A nanobody against the sulfurtransferase TusA

The starting design was a 119-residue nanobody that lay across a largely helical face of the sulfurtransferase TusA.

Target sequence: MSEAAKVPSVQLNTRGLRCPEPVMMLHQAIRKAKAGDIVEVLATDPSTSWDIPKFCMHLGHELLLKEESLDENSNTEYRYLVQKG

Starting binder sequence: QVKLQESGGGLVQPGESLTLSCAVSVRISKSDLLGWYRQAPGKQREMVASIFGPDFTVYLDSVKGRFTVSRDNTKNTVKLQMNSLKPEDTAIYYCNAYRLGREEEADYWGQGTQVTVSS

The two are predicted to dock like this:
């Protein structure tokens, strides 16, 4: 069994935006995507860390990745890969 | 504090219809995730129908084509039309609202309404 690397078809840079705007942008991208397409979301609002998983659960999308990292100023940055269901 | 109140449950025969309604104590916004979950005895709670924005809906496969979720922003309600009911639809039905962009607990549940479809 092998896994092919999945490449996001769309990257959304939502750094500096506050929820709900990152989730609304994700939704708009998902509506344009084909089933199985992957949308990458980059964010700084910590609310995305619970909003995006709940959004995926409610609307039948799959959260493939949720990553947190620190920038040079010790501010948290978030990266999500969401697959349209 | 957001409060959700379900109504419309009851006992019906197979093939009949019910309409569930959920009154939301705050104004429903375009960024609210709204939906219905159900839990039958001995089973885990499962999503039945969800609506986001004016018309983006998702349904559990087993109810698709029979159930319709809708929202009425003027009446501040979420509805679930349940047609062609089957005994397997017997469960407690819960209204759920999740308010995006809140810094505190944003996930709200109603107390539930029983739907029983006789076998």
């Amino acid at each position: 069994m092998s896994e092919a690397a999945k490449v996001p078809s769309v990257q959304l840079n939502t750094r500096g935006l506050r929820c709900p705007e990152p989730v609304m942008m994700l939704h708009q991208a998902i509506r344009k995507a084909k089933a199985g397409d992957i949308v990458e979301v980059l964010a700084t609002d910590p609310s995305t860390s619970w909003d995006i998983p709940k959004f995926c659960m409610h609307l039948g999308h799959e959260l493939l990745l949720k990553e947190e990292s620190l920038d040079e100023n010790s501010n948290t940055e978030y990266r999500y890969l969401v697959q349209k269901g | 504090q957001v409060k959700l109140q379900e109504s419309g449950g009851g006992l019906v025969q197979p093939g009949e219809s019910l309409t569930l309604s959920c009154a939301v104590s705050v104004r429903i916004s375009k960024s609210d995730l709204l939906g219905w979950y159900r839990q039958a005895p001995g089973k885990q709670r499962e999503m039945v129908a969800s609506i986001f924005g004016p018309d983006f809906t998702v349904y559990l496969d087993s109810v698709k084509g029979r159930f319709t979720v809708s929202r009425d922003n003027t009446k501040n309600t979420v509805k679930l039309q349940m047609n062609s009911l089957k005994p397997e639809d017997t469960a407690i039905y819960y209204c759920n609202a999740y308010r995006l962009g809140r810094e505190e607990e944003a996930d709200y549940w109603g107390q539930g309404t029983q739907v029983t479809v006789s076998s």

Numbering runs sequentially along each chain and follows no antibody scheme. All structures were computer models, and every effect on binding was predicted from them, not measured.

In CDR1 and CDR2, binder L33, F52, F56 and V58 covered a patch that included target M24, H27, F55 and L59. Binder S50 and N96 hydrogen-bonded to target H58. CDR3 addressed target W50, D51 and K54, chiefly through Y98, the backbone of G101 and a salt bridge from D107. Binder S31 and L100 rested against target P20. This design was the first reference, against which candidates were compared until one displaced it.

L33G+L100V+G101H left the predicted hold on the target far looser. Binder L33 had packed against target K54, F55, H58 and L59, L100 against P20, V23 and D51, and the G101 backbone had bonded to D51. The candidate had no reliable pose. Shrinking both leucines plausibly removed useful nonpolar surface, but the mutations could not be judged separately.

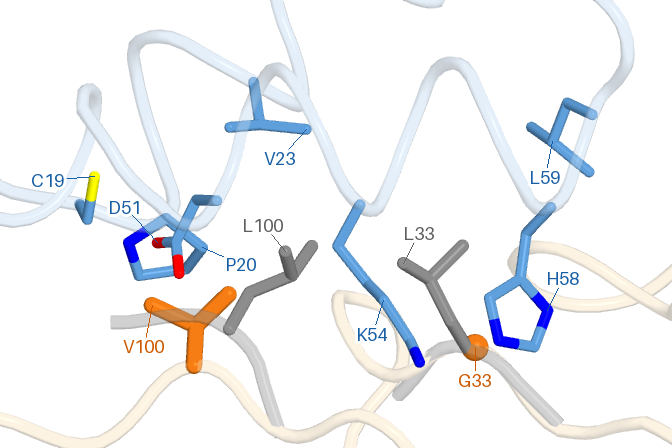
L33G and L100V on the earlier pose near target P20, V23, H58 and L59, with old side chains gray, new ones orange and target residues blue. These views use one predicted model apiece and draw its polar contacts as dashes; the text follows the consensus of the predictions, so the two can differ.

For predicted binding, F52Y+Y98V+E103Y was very harmful. Binder F52 had lain among target M24, H27, F55 and L59, where a hydroxyl might be hard to accommodate, and valine could reproduce neither the reach of Y98 nor its hydrogen bonds to target W50 and D51. E103 had only grazed W50. The model could not place this candidate with confidence.

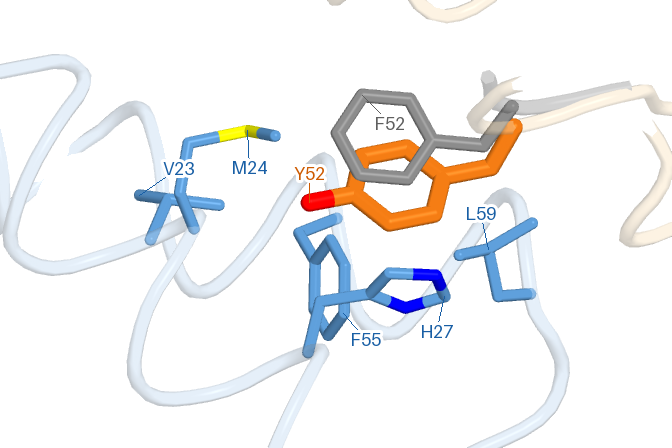
F52Y on the earlier pose, among target M24, H27, F55 and L59.

With D107Q, predicted binding deteriorated sharply. The aspartate in CDR3 had formed a salt bridge with target K54, and no dependable pose emerged without it. Glutamine is polar but longer and uncharged, so this single mutation suggested that the charge pair helped to anchor the loop.

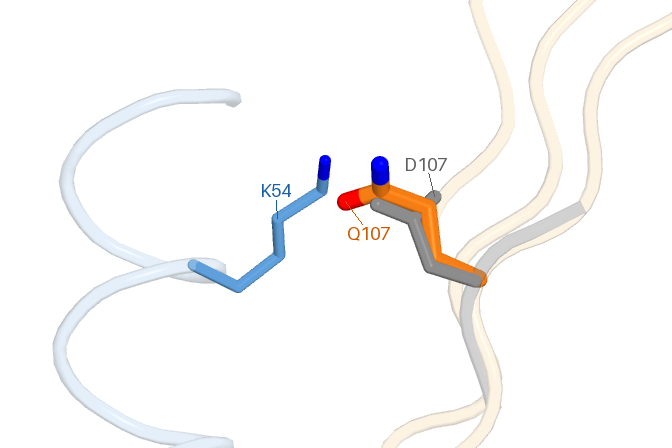
D107Q on the earlier pose, beside target K54.

The candidate carrying Y98R was predicted to underperform the reference. The tyrosine had packed against target W50, D51 and K54 while bonding to D51 and the W50 backbone. Arginine might in principle pair with D51, but it lacks the ring and would bring positive charge near K54. Its pose remained uncertain.

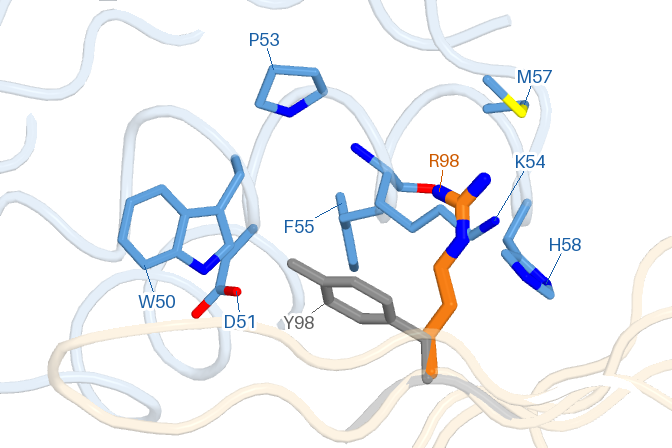
Y98R on the earlier pose, near target W50, D51 and K54.

S50R+G101K+R102M loosened the computed hold greatly. Binder S50 had hydrogen-bonded to target H58, G101 had bonded to D51, and R102 had brushed target S47 and W50. Long side chains in place of serine and glycine may have crowded these close approaches, although there was no trustworthy pose to confirm it.

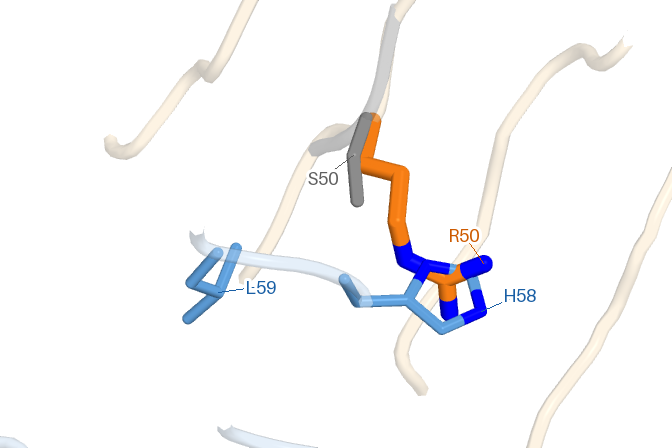
S50R on the earlier pose, beside target H58 and L59.

E103R was highly beneficial to predicted binding, and this candidate became the reference. The glutamate in CDR3 had made only glancing contact with target W50. The arginine lay near target R18, a like charge, and binder Y98 stopped packing on W50, so the contacts did not explain the gain. Removing an acid from a loop facing target D51 may have helped, but that remained conjecture.

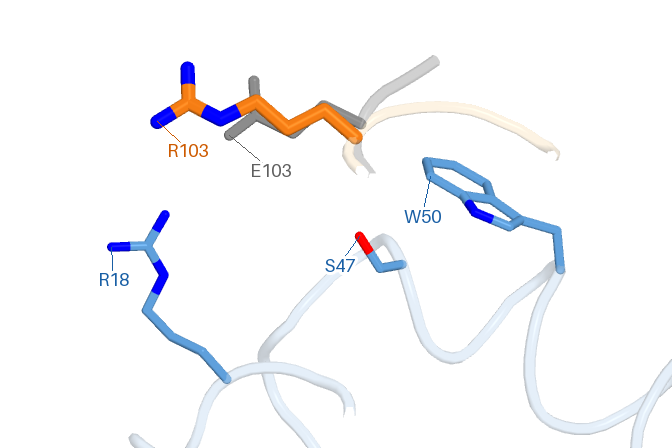
E103R with target R18, S47 and W50.

Under K30N+F56L+Y98F, predicted binding fell steeply. Binder position 30 had no steady contact before or after. L56 kept target H27 and R31 and traded L59 for Q28. F98 packed against target D51, K54, F55 and H58 but, lacking a hydroxyl, lost the hydrogen bonds to D51 and the W50 backbone. That loss was a plausible cause, though it was not isolated.

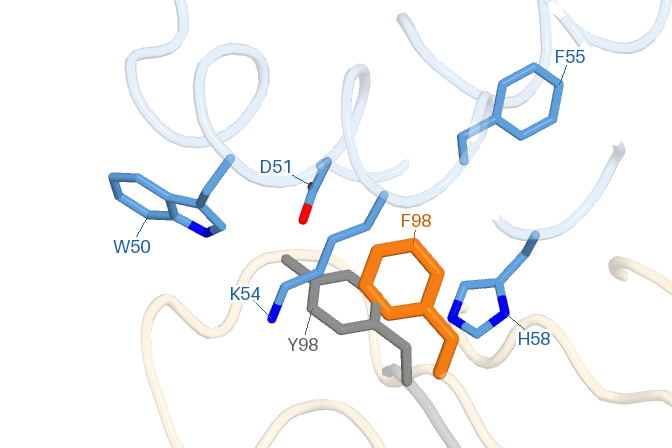
Y98F among target W50, D51, K54, F55 and H58.

The candidate with L33M+F52L+F56L was predicted to outperform the reference and replaced it, keeping R103. The pose shifted. Binder M33 retained target F55, H58 and L59 but left K54, L52 kept only M24 and H27, and L56 spread over M24, H27, Q28 and R31. Framework Y37 gained a bond to the backbone of target H58, while binder S50 lost that bond and N96 lost its own to H58. Aliphatic side chains may have fitted the helices better as a set. Since F56L had also appeared in the preceding candidate, it was evidently no guarantee of improvement.

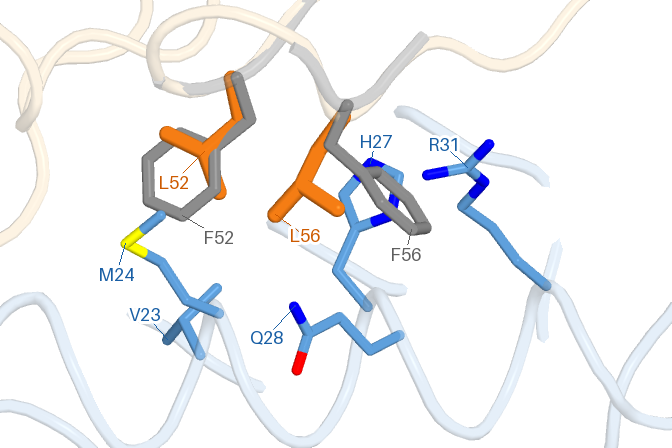
F52L and F56L near target M24, H27, Q28 and R31, with the old binder laid onto the new pose.

D107F left the modelled hold much looser. In the new reference, the aspartate both paired with target K54 and hydrogen-bonded to H58. Phenylalanine merely packed on H58, from which binder M33 and Y37 withdrew. As with glutamine, the result pointed to a need for the carboxylate.

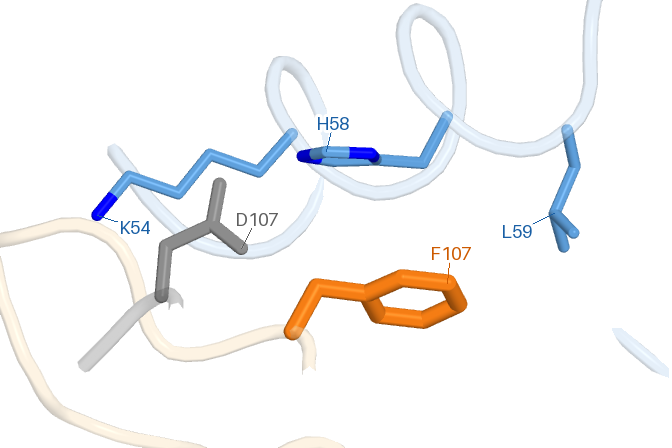
D107F beside target K54, H58 and L59.

S31L+S50A+R102G did severe harm to predicted binding. Binder S31 had rested on target P20, S50 had scarcely reached L59, and the R102 backbone had bonded to target W50. Glycine can still make a backbone bond, but its flexibility may have unsettled CDR3. No credible pose was available to apportion the loss.

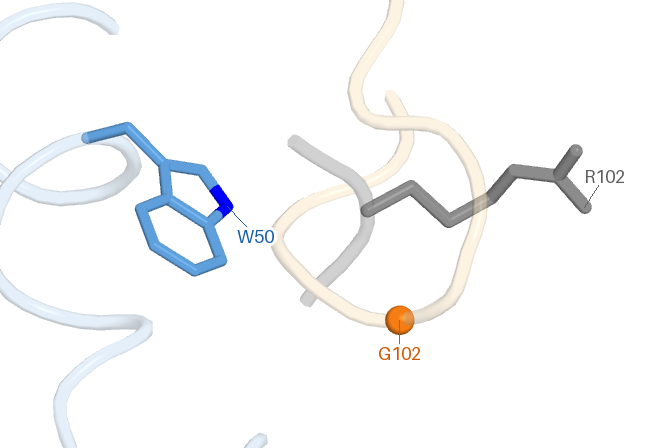
R102G on the earlier pose, beside target W50.

With D55R+L56Q+Y98L, computed binding deteriorated markedly. Binder D55 had just touched target R31, whereas the like-charged arginine found no steady partner. Q56 kept only target M24, giving up H27, Q28 and R31. L98 still packed on target K54 and H58 but lost D51. New hydrogen bonds to K54 and H58 from elsewhere in CDR3 apparently did not compensate.

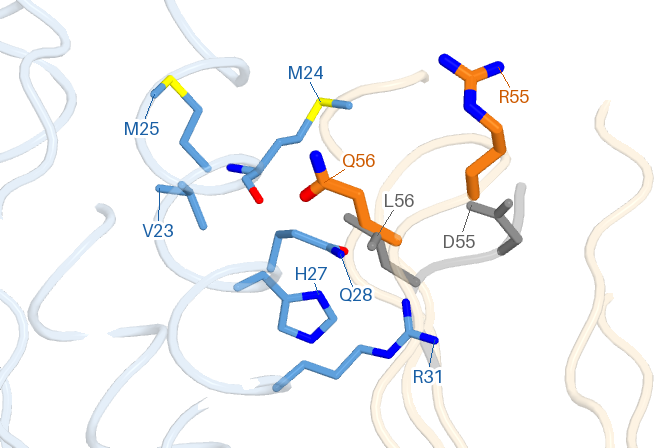
L56Q and D55R near target M24, H27, Q28 and R31.

The L100F candidate was predicted to fall far short of the reference. Leucine had packed against target V23 and D51. Phenylalanine kept both and added F55, while binder Y98 lost its packing on target H58. The rigid ring may have disturbed the seating of the loop; the extra contact, in any case, brought no benefit.

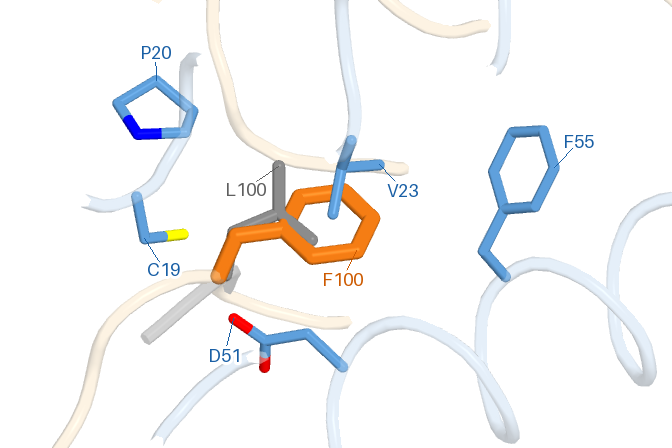
L100F among target P20, V23, D51 and F55.

G101S left the predicted hold far weaker. The glycine had bonded to target D51 through its backbone, and the serine candidate could not be positioned reliably. That so small an addition mattered suggested either a lack of room or a backbone conformation that suited only glycine. Either would also fit the earlier results with histidine and lysine here.

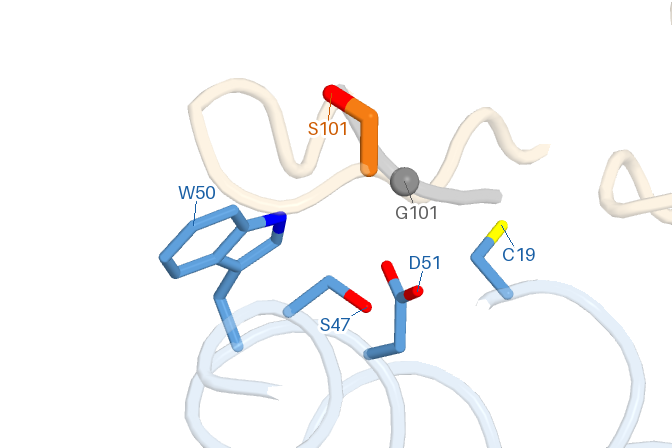
G101S on the earlier pose, near target S47, W50 and D51.

For modelled binding, Y98N+G101H+R103M was strongly detrimental. It removed the ring that lay on target D51, K54 and H58, the glycine that bonded to D51, and the arginine that in this reference packed on target W50. The pose was again unresolved. Replacing G101 might have been enough, so little could be inferred about the other mutations.

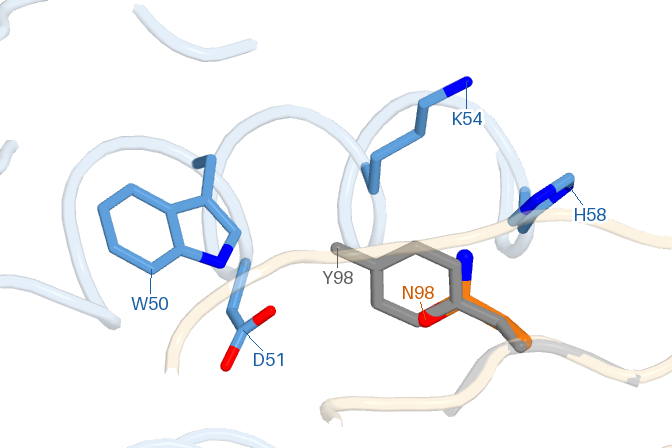
Y98N on the earlier pose, near target W50, D51, K54 and H58.

Predicted binding dropped heavily with L56N+G101L+D107N. The binder adopted a different pose. N56 left the patch from target M24 to R31 and bonded to H58, L101 had no steady contact, and N107 bonded to target D51 in place of K54 and H58. These new hydrogen bonds belonged to another arrangement and probably could not replace the original CDR3 anchors.

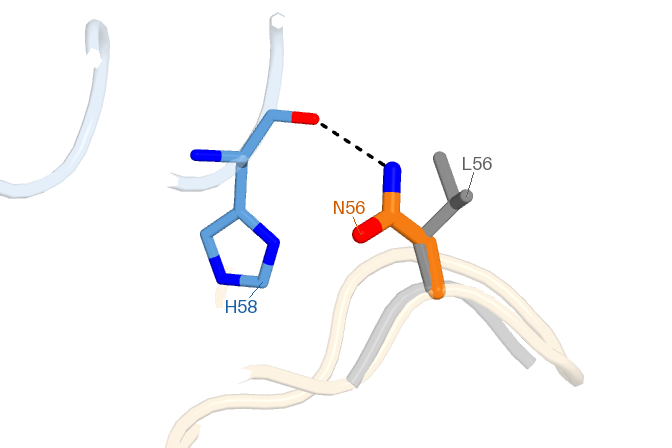
L56N near target H58, with the old binder laid onto the new pose.

The L56Y candidate was predicted to perform about like the reference, which was retained. Tyrosine packed on target H27, R31 and L59, as the original phenylalanine had, and gave up M24 and Q28. The pose shifted, restoring the bond from binder S50 to the target H58 backbone at the expense of that from Y37. The exchanges appeared to balance.

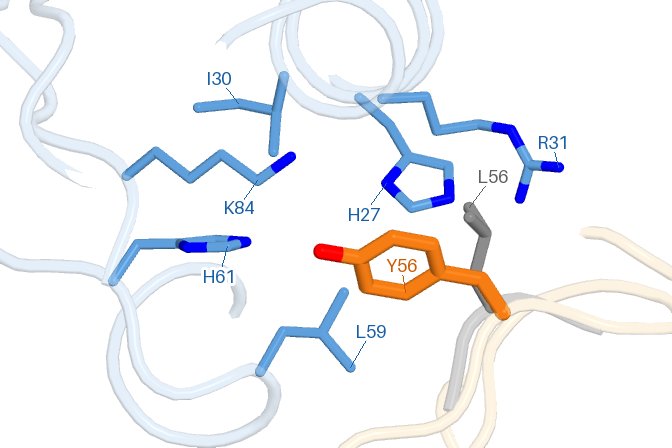
L56Y near target H27, R31 and L59, with the old binder laid onto the new pose.

N96S left the computed hold looser. The asparagine in CDR3 had only skimmed target H58, and serine made no steady contact. Elsewhere, binder Y37 lost its packing on H58, V58 left target R31, and R102 lost its bond to target W50. The asparagine may therefore have supported the interface indirectly.

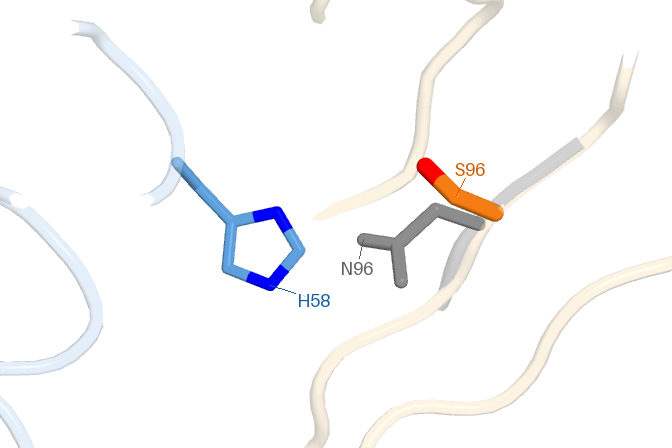
N96S beside target H58.

For predicted binding, D55Q+L56G+V58L was largely inconsequential, and the reference stood. Glycine gave up the leucine's packing from target M24 to R31, but its backbone bonded to H27. The backbone of binder Q55 bonded to target R31, which D55 had hardly reached, and the side chain at binder position 58 moved from R31 to target L59. These gains may have offset the missing leucine.

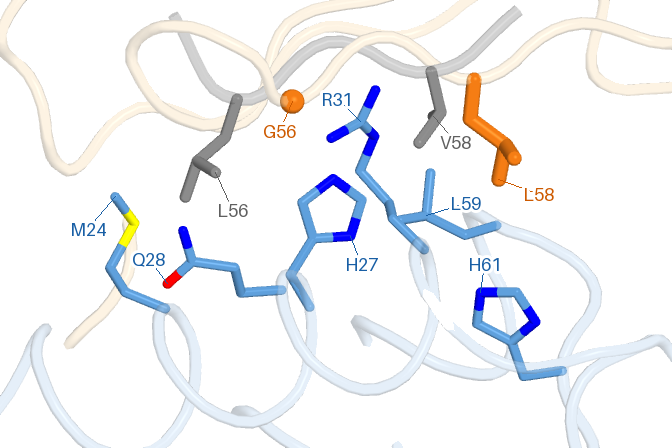
L56G and V58L near target H27, R31 and L59.

With M33F+V58S+R103P, predicted binding deteriorated. Binder F33 kept target F55 and L59 and exchanged H58 for V23 and H27. S58 touched target L59 in place of R31, and P103 still packed on target W50. Binder Y98, however, lost its hydrogen bond to D51. A bulkier ring or a loop stiffened by proline could have been responsible.

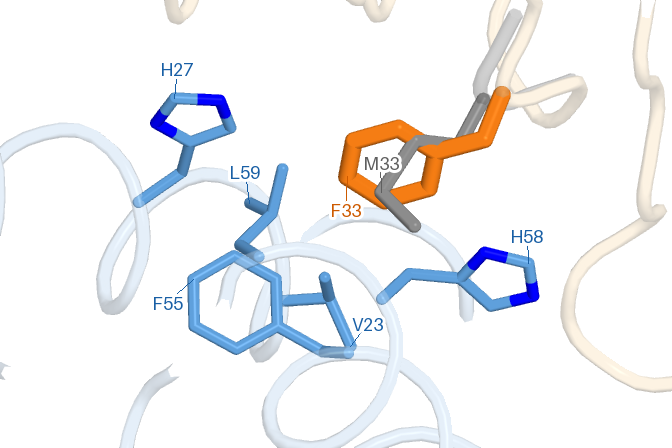
M33F among target V23, H27, F55, H58 and L59.

The best design overall thus carried L33M+F52L+F56L+E103R. It was predicted to bind far better than the start, with moderate confidence in the modelled interface.

Final binder sequence: QVKLQESGGGLVQPGESLTLSCAVSVRISKSDMLGWYRQAPGKQREMVASILGPDLTVYLDSVKGRFTVSRDNTKNTVKLQMNSLKPEDTAIYYCNAYRLGRREEADYWGQGTQVTVSS

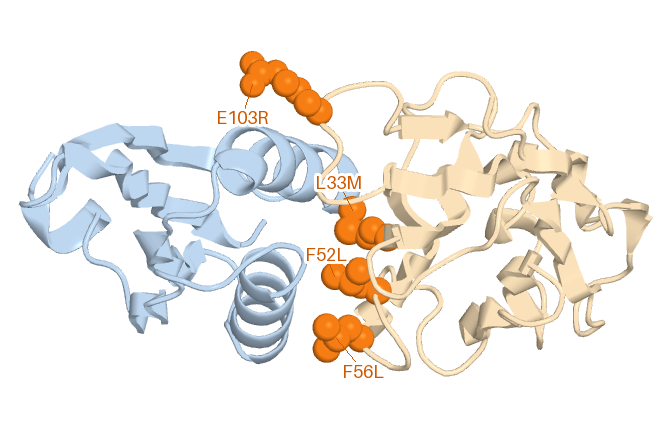
The final complex, with the target pale blue, the binder pale orange and side chains that differ from the start as orange spheres.

The predictions favored a precisely fitted CDR3 against target W50, D51, K54 and H58. This meant aspartate at binder position 107 for the charge pair with K54, tyrosine at 98 for packing and a bond to D51, and glycine at 101 for a close backbone approach. Leucine was preferred to phenylalanine at 100, and asparagine to serine at 96. Arginine at 103 gave the largest gain, for reasons the contacts left open.

Over target M24, H27, R31, F55 and L59, the predictions favored methionine at binder position 33 and leucines at 52 and 56, taken together, with framework Y37 and W109 supporting target H58. Position 56 had some latitude, accepting tyrosine, or glycine alongside neighboring mutations. The changes to avoid were removing the charge at 107, replacing the tyrosine at 98, adding a side chain at 101 and enlarging the leucine at 100.